# Fitting a minibinder to pyridoxamine 5'-phosphate oxidase

How does a binder cover a surface where oily and aromatic side chains lie among acids and bases? It must shield nonpolar atoms from water without burying unpartnered charges. That is the problem facing this 94-residue minibinder on pyridoxamine 5'-phosphate oxidase from Gammaproteobacteria. All structures and binding effects here are computed, not measured.

Target sequence: MQNDPIAKFHLWWSEVKEKGNLKHPGAVCVSTVAEDGFPSARFVDLKSAAPEGFIFCTWFDSQKGKEINHNNKVALTFWWEALGYQVRIAGHARPVSEQQSEEYWSSRSREAQLATLCFQQSQPLVSESAMLGKFQQAQAEAQGQPIKKPPRWGGMLVVPQSIEFLTFRDNRLHLRELYDQRDQTWHRQLLQP

Starting binder: GRSRDEEEAAFERFERRLADLERDSKGEFDSSEVISILDDYFNALLDDDDFGGSRPSPEAKAKARILRRLIIKEADASPQELLREAKALAERLR

This is the structural model for those sequences.
């Protein structure tokens, strides 16, 4: 059998979508490093797991986007508790092409596009009621018109250097399979729980 | 959720990506390229962006189940066989 952790990820992700009873099986915690060295983390929605890596979309001017621009080393962590699966990815993030970002934008629902356009992620908000008013105004102003992708929104590709698959077991003899990439070749080893 | 027009656009993109993969790769692609195209369409059928409420149609749910079973069933297939099965599935879902 081939030593391809991307293929293994797809099998696990497909199984989670079937059996996991998760509302958001693509939810992934992305960890970034601030300029001062503090880690920060938040959940994002995984859009694709391609041969070249893992893609999520974001504002490049968000906290995570600015941090990645300064230090492109990131971690991605999936926790699929219903199946006892966890995936840990370490890698380097970079923007995808503008054409790819446009494709991700066009696949978003209109409501998601409006919410994206309407707000500057991570910036201060005056009040909760201001949020609703701002969204309703954006809906009214955009009635019947295409919603253009904002220039500073797009896909972020995480090129994995390592991928670890954890299988949790009731007897605590958890299986840890670490894949490290060296010279574009994956090397698998087992780690103690 | 997605409108009927948005669901149709997602299907057309899925078909286009399958055709482009075969044409542009000249037969040199791996299974994860095909699986990525299948998963992207699966996600377009079921997910609501940025953790919004998910309300896929019964038709979208049925298509998603078929896509997922293809991914699982053909885990050991050659890339060429997997692409062939994906294109056949696209015709059935049309």
């Amino acid at each position: 059998m081939q030593n391809d952790p991307i293929a293994k990820f797809h099998l696990w992700w497909s199984e989670v979508k079937e059996k996991g009873n998760l509302k958001h099986p693509g939810a992934v915690c992305v960890s970034t490093v601030a300029e001062d060295g503090f880690p920060s983390a938040r959940f994002v929605d995984l859009k694709s797991a391609a041969p070249e890596g893992f893609i999520f979309c974001t504002w490049f001017d968000s906290q995570k986007g600015k941090e990645i621009n300064h230090n492109n080393k990131v971690a991605l962590t999936f926790w699929w508790e219903a199946l006892g699966y966890q995936v840990r990815i370490a890698g380097h993030a970079r923007p995808v092409s503008e054409q790819q970002s446009e494709e991700y934008w066009s696949s978003r629902s209109r409501e998601a596009q409006l919410a994206t356009l309407c707000f500057q992620q991570s910036q201060p908000l005056v009040s909760e009621s201001a949020m609703l008013g701002k969204f309703q105004q954006a809906q009214a102003e955009a009635q019947g018109q295409p919603i253009k992708k904002p220039p500073r929104w797009g896909g972020m590709l995480v090129v994995p250097q390592s991928i670890e698959f954890l299988t949790f077991r009731d007897n605590r003899l958890h299986l840890r399979e670490l894949y490290d990439q060296r010279d574009q070749t994956w090397h698998r080893q087992l780690l103690q729980p | 959720g997605r409108s009927r027009d948005e669901e149709e656009a997602a299907f057309e993109r899925f078909e286009r990506r399958l055709a482009d993969l075969e044409r542009d790769s000249k037969g040199e692609f791996d299974s994860s390229e095909v699986i990525s195209i299948l998963d992207d369409y699966f996600n377009a059928l079921l997910d609501d962006d940025d953790f919004g409420g998910s309300r896929p149609s019964p038709e979208a749910k049925a298509k998603a189940r078929i896509l997922r079973r293809l991914i699982i069933k053909e885990a050991d297939a050659s890339p060429q066989e997997l692409l062939r099965e994906a294109k056949a599935l696209a015709e059935r879902l049309r």

Each mutant is made from, and compared with, the template: the best design so far.

## 1. D39L and A75M

Problem: Would you expect D39L with A75M to destabilise the complex?

Solution: Yes, it is likely destabilised, so the template stays. In binder helix 2, D39 lies against target H10 and W13 and forms a salt bridge with K17. Binder loop residue A75 touches target L11. The mutant cannot be placed reliably, so contacts cannot explain the loss.

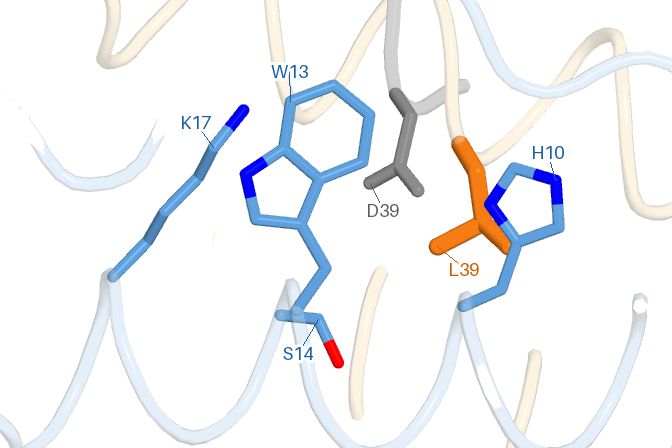
D39L beside target H10, W13 and K17, with the old side chain gray, the new one orange and target residues blue. Here and below, any dashes link polar atoms that lie close in one sampled model; the text counts only contacts that most of the models share.

## 2. E33S and D39A

Problem: How does predicted affinity change with E33S and D39A?

Solution: It holds about steady, and neither swap is kept. In binder helix 2, S33 only grazes target P51, where E33 rested. A39 keeps target H10 but gives up W13 and the K17 salt bridge. New packing, including binder S36 against target A50, may compensate.

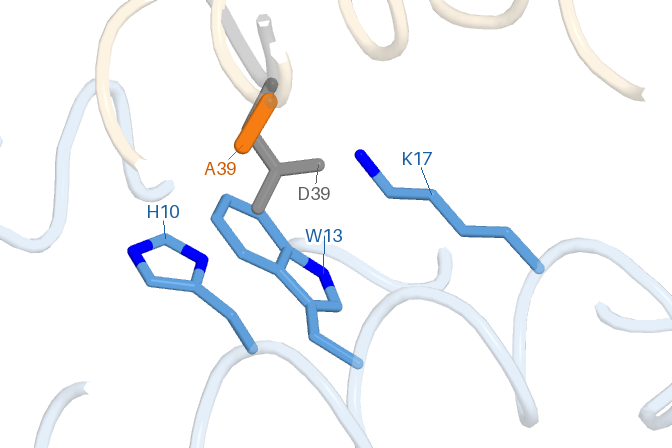
D39A beside target H10, W13 and K17.

## 3. R68T

Problem: Is R68T something I'd regret ordering, binding-wise?

Solution: No, predicted binding improves, and this mutant becomes the template. In binder helix 3, R68 touches target S14 and pairs with E18. T68 instead meets target K17 and hydrogen-bonds to E18. Binder R65 and R69 now form salt bridges with that glutamate, and binder I71 reaches target S14. The shorter side chain may let its neighbours settle in.

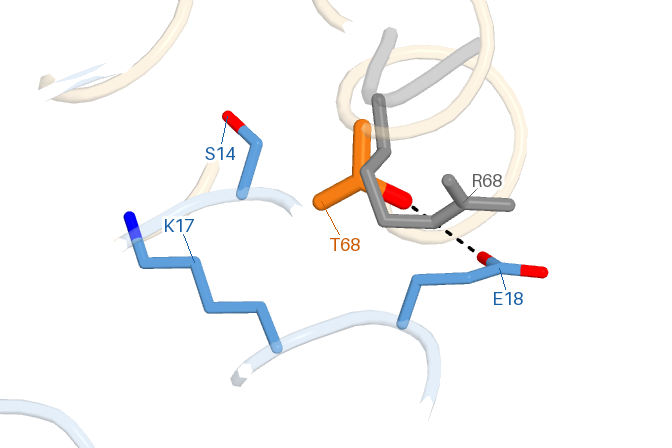
R68T beside target S14, K17 and E18.

## 4. D30P and F42I

Problem: Is D30P with F42I affinity-enhancing, affinity-reducing or affinity-neutral?

Solution: Strongly affinity-enhancing, by prediction, and both swaps join the template. Binder loop residue D30 sits near target D4, acid beside acid, whereas proline makes no lasting contact. In binder helix 2, I42 touches target K17 as F42 did. Relief of repulsion is plausible, but neither swap is tested alone.

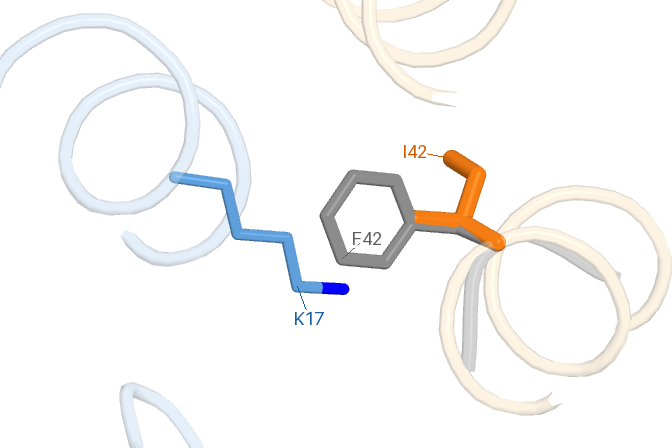
F42I beside target K17.

## 5. D39F

Problem: Would you expect D39F to destabilise the complex?

Solution: Yes, it is likely much less stable, and the template stands. The ring retains target H10 and W13 and reaches L46 and S48, but sacrifices aspartate's hydrogen bond to H10 and salt bridge to K17. Binder D40 and N43 also lose their hydrogen bonds to target S48 and K17. Bulk here probably displaces the polar neighbours.

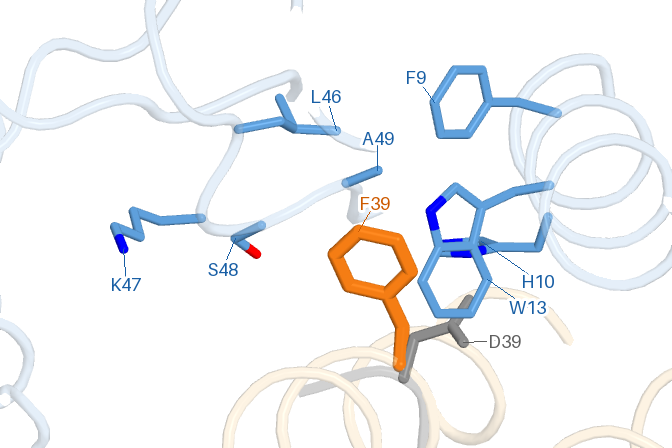
D39F among target H10, W13, L46 and S48.

## 6. N43E and R69N

Problem: What happens to predicted affinity with N43E and R69N?

Solution: It stays about level, leaving the template unchanged. Binder position 43, in helix 2, remains against target W13 and trades its hydrogen bond to K17 for a salt bridge. In helix 3, N69 loses arginine's salt bridge to target E18. Gain and loss may cancel.

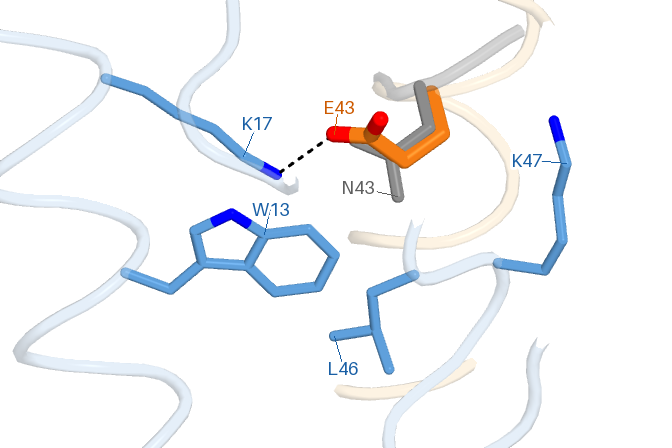
N43E beside target W13 and K17.

## 7. D48V and A75S

Problem: Would I regret ordering D48V with A75S?

Solution: Probably; predicted binding gets worse, so both loop swaps are dropped. Binder position 48 only skims the target with either side chain, while the more polar S75 loosens alanine's contact with target L11. Binder D49 also loses its hold on target A112 and the S109 backbone. Either swap could be responsible.

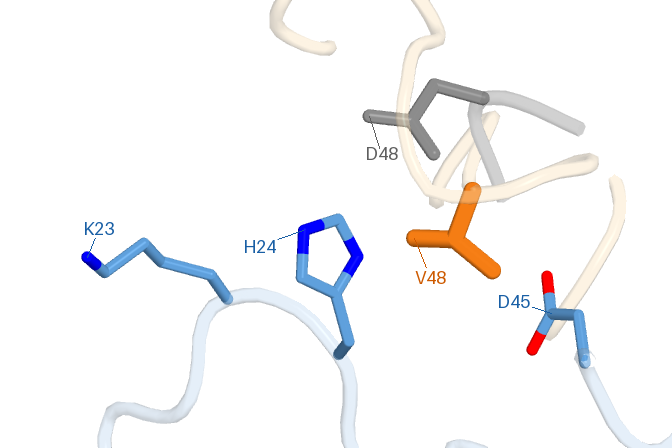
D48V near target K23, H24 and D45.

## 8. T68R and E74Y

Problem: Does T68R with E74Y count as affinity-enhancing, affinity-reducing or affinity-neutral?

Solution: Affinity-reducing, as modelled, so the template keeps T68. R68 regains its salt bridge with target E18, but binder I71 and I72 lose packing against target S14, E15 and E18. Binder position 74, also in helix 3, has no persistent contact either way. Together with mutant 3, this suggests that arginine hinders the helix's close approach.

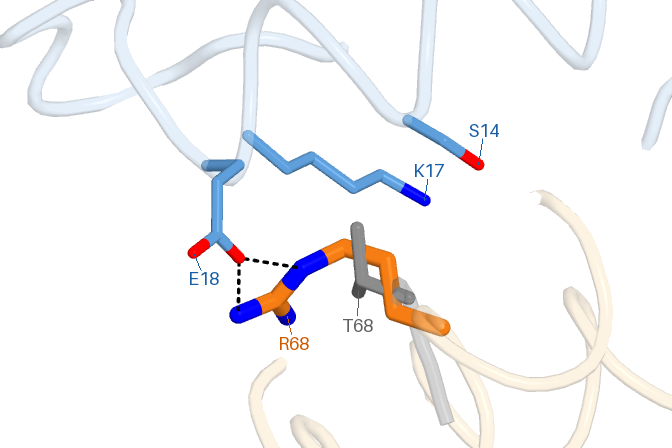
T68R beside target S14, K17 and E18.

## 9. D47Y and D49R

Problem: Should D47Y with D49R be expected to destabilise the complex?

Solution: Yes, the predicted loss is large, and neither swap is kept. Both binder loop aspartates form salt bridges with target K47. Y47 instead leans on target P25, while R49 brings positive charge near target K47 and loses R108, S109 and A112. Spoiled charge pairing is a likely cause, though each swap's share is unknown.

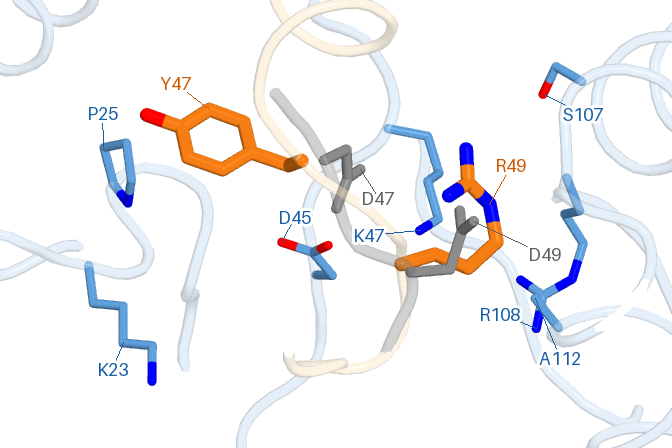
D49R and D47Y among target P25, D45, K47 and R108.

## 10. R2E and F51H

Problem: How would you describe predicted affinity after R2E and F51H?

Solution: It falls, and the template stays. Binder loop residue F51 nestles among target H24, A27, F43, V44 and D45. Histidine adds hydrogen bonds to H24 and D45 but loses F43 and V44. Near the binder's N-terminus, E2 lacks arginine's hydrogen bond to the target S107 backbone. The new polar contacts apparently cannot repay these combined losses.

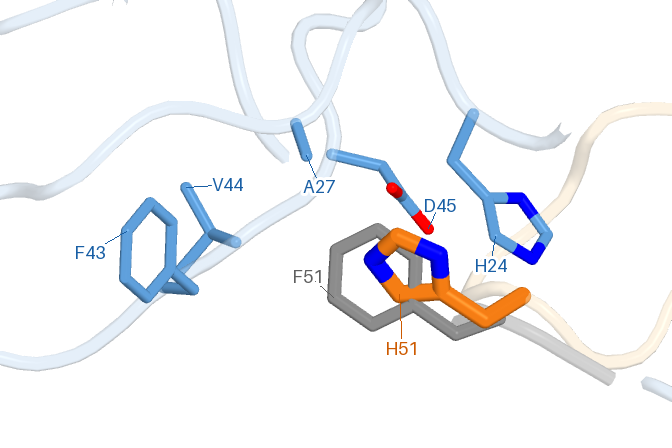
F51H among target H24, A27, F43, V44 and D45.

## 11. N43F and D50P

Problem: Is N43F with D50P an order I'd regret?

Solution: Probably; predicted binding gets far worse, and the mutant is set aside. Phenylalanine cannot supply binder N43's hydrogen bond to target K17, nor proline the salt bridge from binder loop residue D50 to target R108. With no dependable model of the mutant complex, the cause remains uncertain.

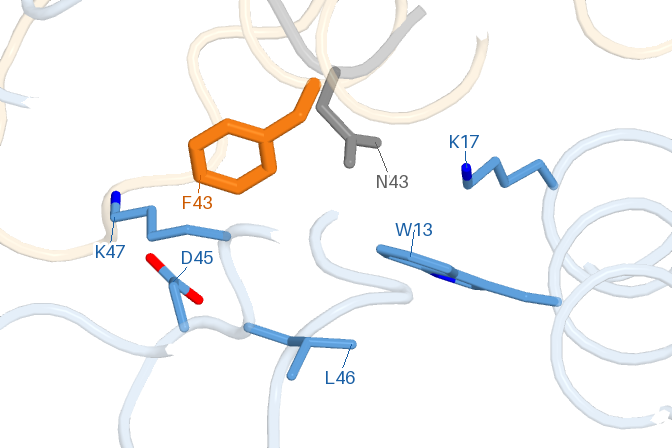
N43F near target W13, K17 and L46.

## 12. S32H and F51Q

Problem: How would you categorise S32H with F51Q: affinity-enhancing, affinity-reducing or affinity-neutral?

Solution: Sharply affinity-reducing, by computation, so the template holds. In binder helix 2, S32 touches target I6; histidine adds A7, P51 and a hydrogen bond to D4. Binder Q51, however, retains only target H24 from phenylalanine's pocket. Losing that nonpolar packing plausibly matters, although S32H may contribute.

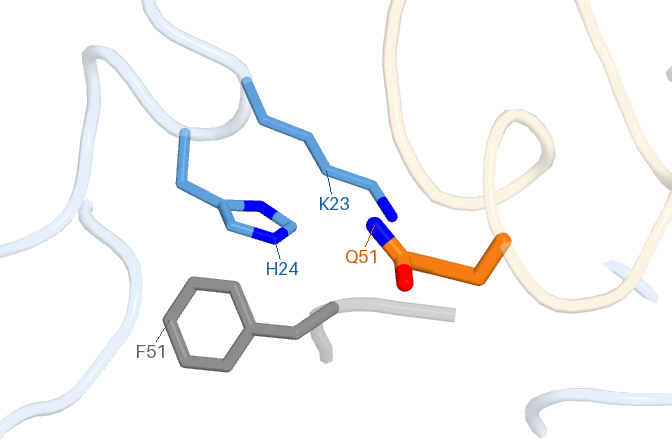
F51Q near target K23 and H24, with the old binder laid onto the new pose.

## 13. S32F and R65Y

Problem: Would you expect S32F with R65Y to destabilise the complex?

Solution: Yes, it is likely greatly destabilised, and both swaps are dropped. Binder F32 meets target P51 instead of I6. In helix 3, Y65 touches target E18 without arginine's salt bridge. Binder D39, D40 and N43 also lose contacts with target H10, S48 and W13 respectively, suggesting that helix 2 is unseated.

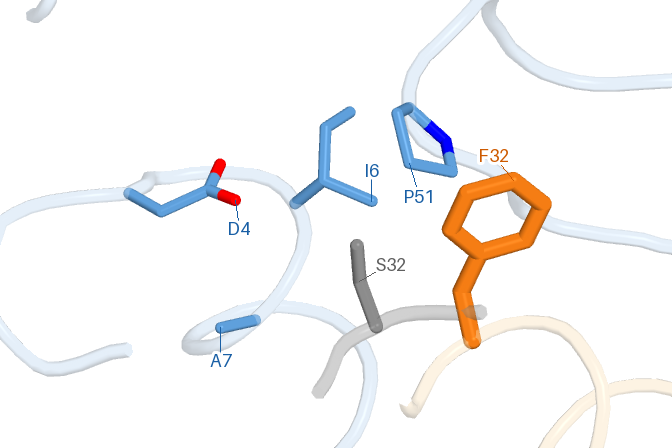
S32F among target D4, I6, A7 and P51.

## 14. E6D and D39A

Problem: What change in predicted affinity follows E6D with D39A?

Solution: Essentially none, and the template remains. In binder helix 1, the shorter D6 loses glutamate's hydrogen bond to the target R110 backbone. A39 gives up target W13 and K17 and merely brushes H10. Binder S36 and I72 gain contacts with target A50 and L11, perhaps offsetting this. Position 39 seems to tolerate shrinking better than growing.

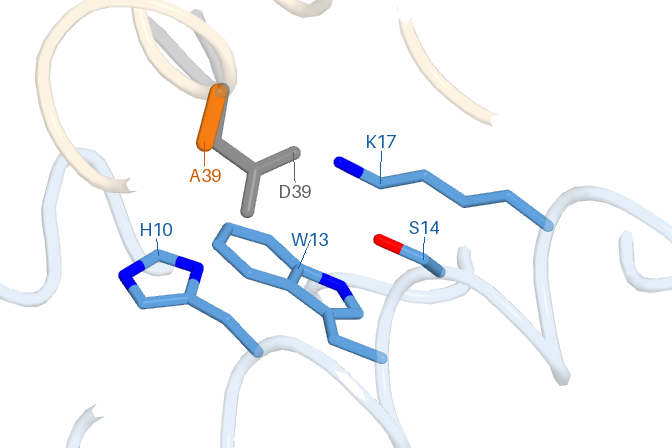
D39A beside target H10, W13, S14 and K17.

## 15. R13Y and I35A

Problem: Binding-wise, would I regret ordering R13Y with I35A?

Solution: No, binding is predicted to improve, and this becomes the template. In binder helix 1, R13 rests against target S107, whereas Y13 hydrogen-bonds to target E103. In helix 2, A35 touches target H10 as isoleucine did. The new bond or reduced bulk may help, even though binder D49 loses target S109 and A112.

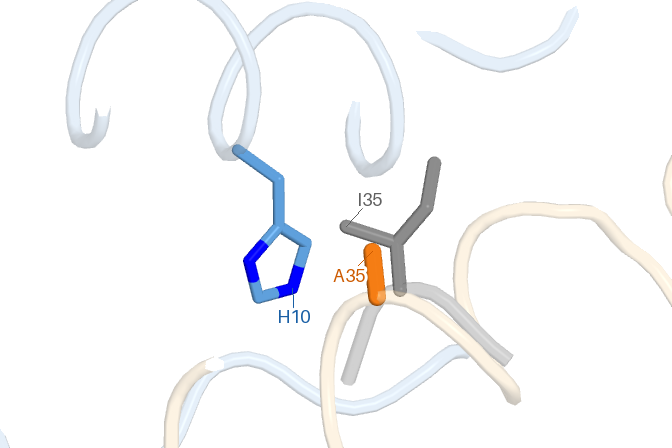
I35A beside target H10.

## What does this target want from a binder?

The best design carries R13Y, D30P, I35A, F42I and R68T. Its interface is confidently modelled, and its predicted binding is far better than the starting binder's.

Final binder: GRSRDEEEAAFEYFERRLADLERDSKGEFPSSEVASILDDYINALLDDDDFGGSRPSPEAKAKARILTRLIIKEADASPQELLREAKALAERLR

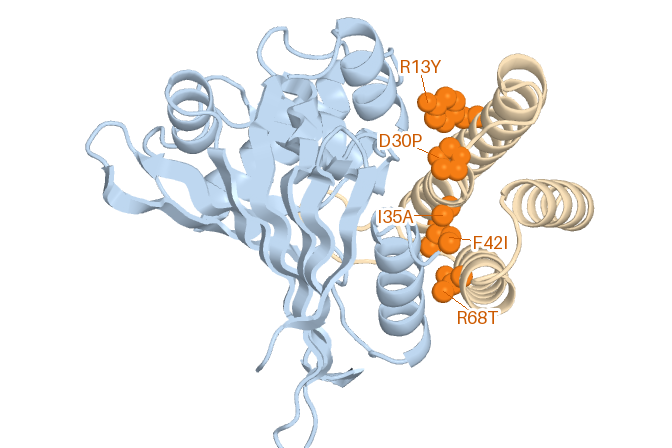
The final complex, with the target pale blue, the binder pale orange and side chains that differ from the start as orange spheres.

In the binder loop after helix 2, the predictions favor phenylalanine at 51, against target A27, F43 and V44, with acids at 49 and 50 facing target K47 and R108. Along helix 2, they favor a compact residue at 39 and polar side chains at 40 and 43 for target S48 and K17. In helix 3, they favor a short threonine at 68, isoleucines at 71 and 72 for packing, and arginines at 65 and 69 around target E18, though R69 appears replaceable. Binder P30 with I42, and Y13 with A35, are supported only as pairs.

The predictions argue most directly against a bulky ring at binder position 39 or arginine at 68. Paired swaps also suggest avoiding a polar residue at binder position 51, positive charge beside target K47 and an acid beside target D4.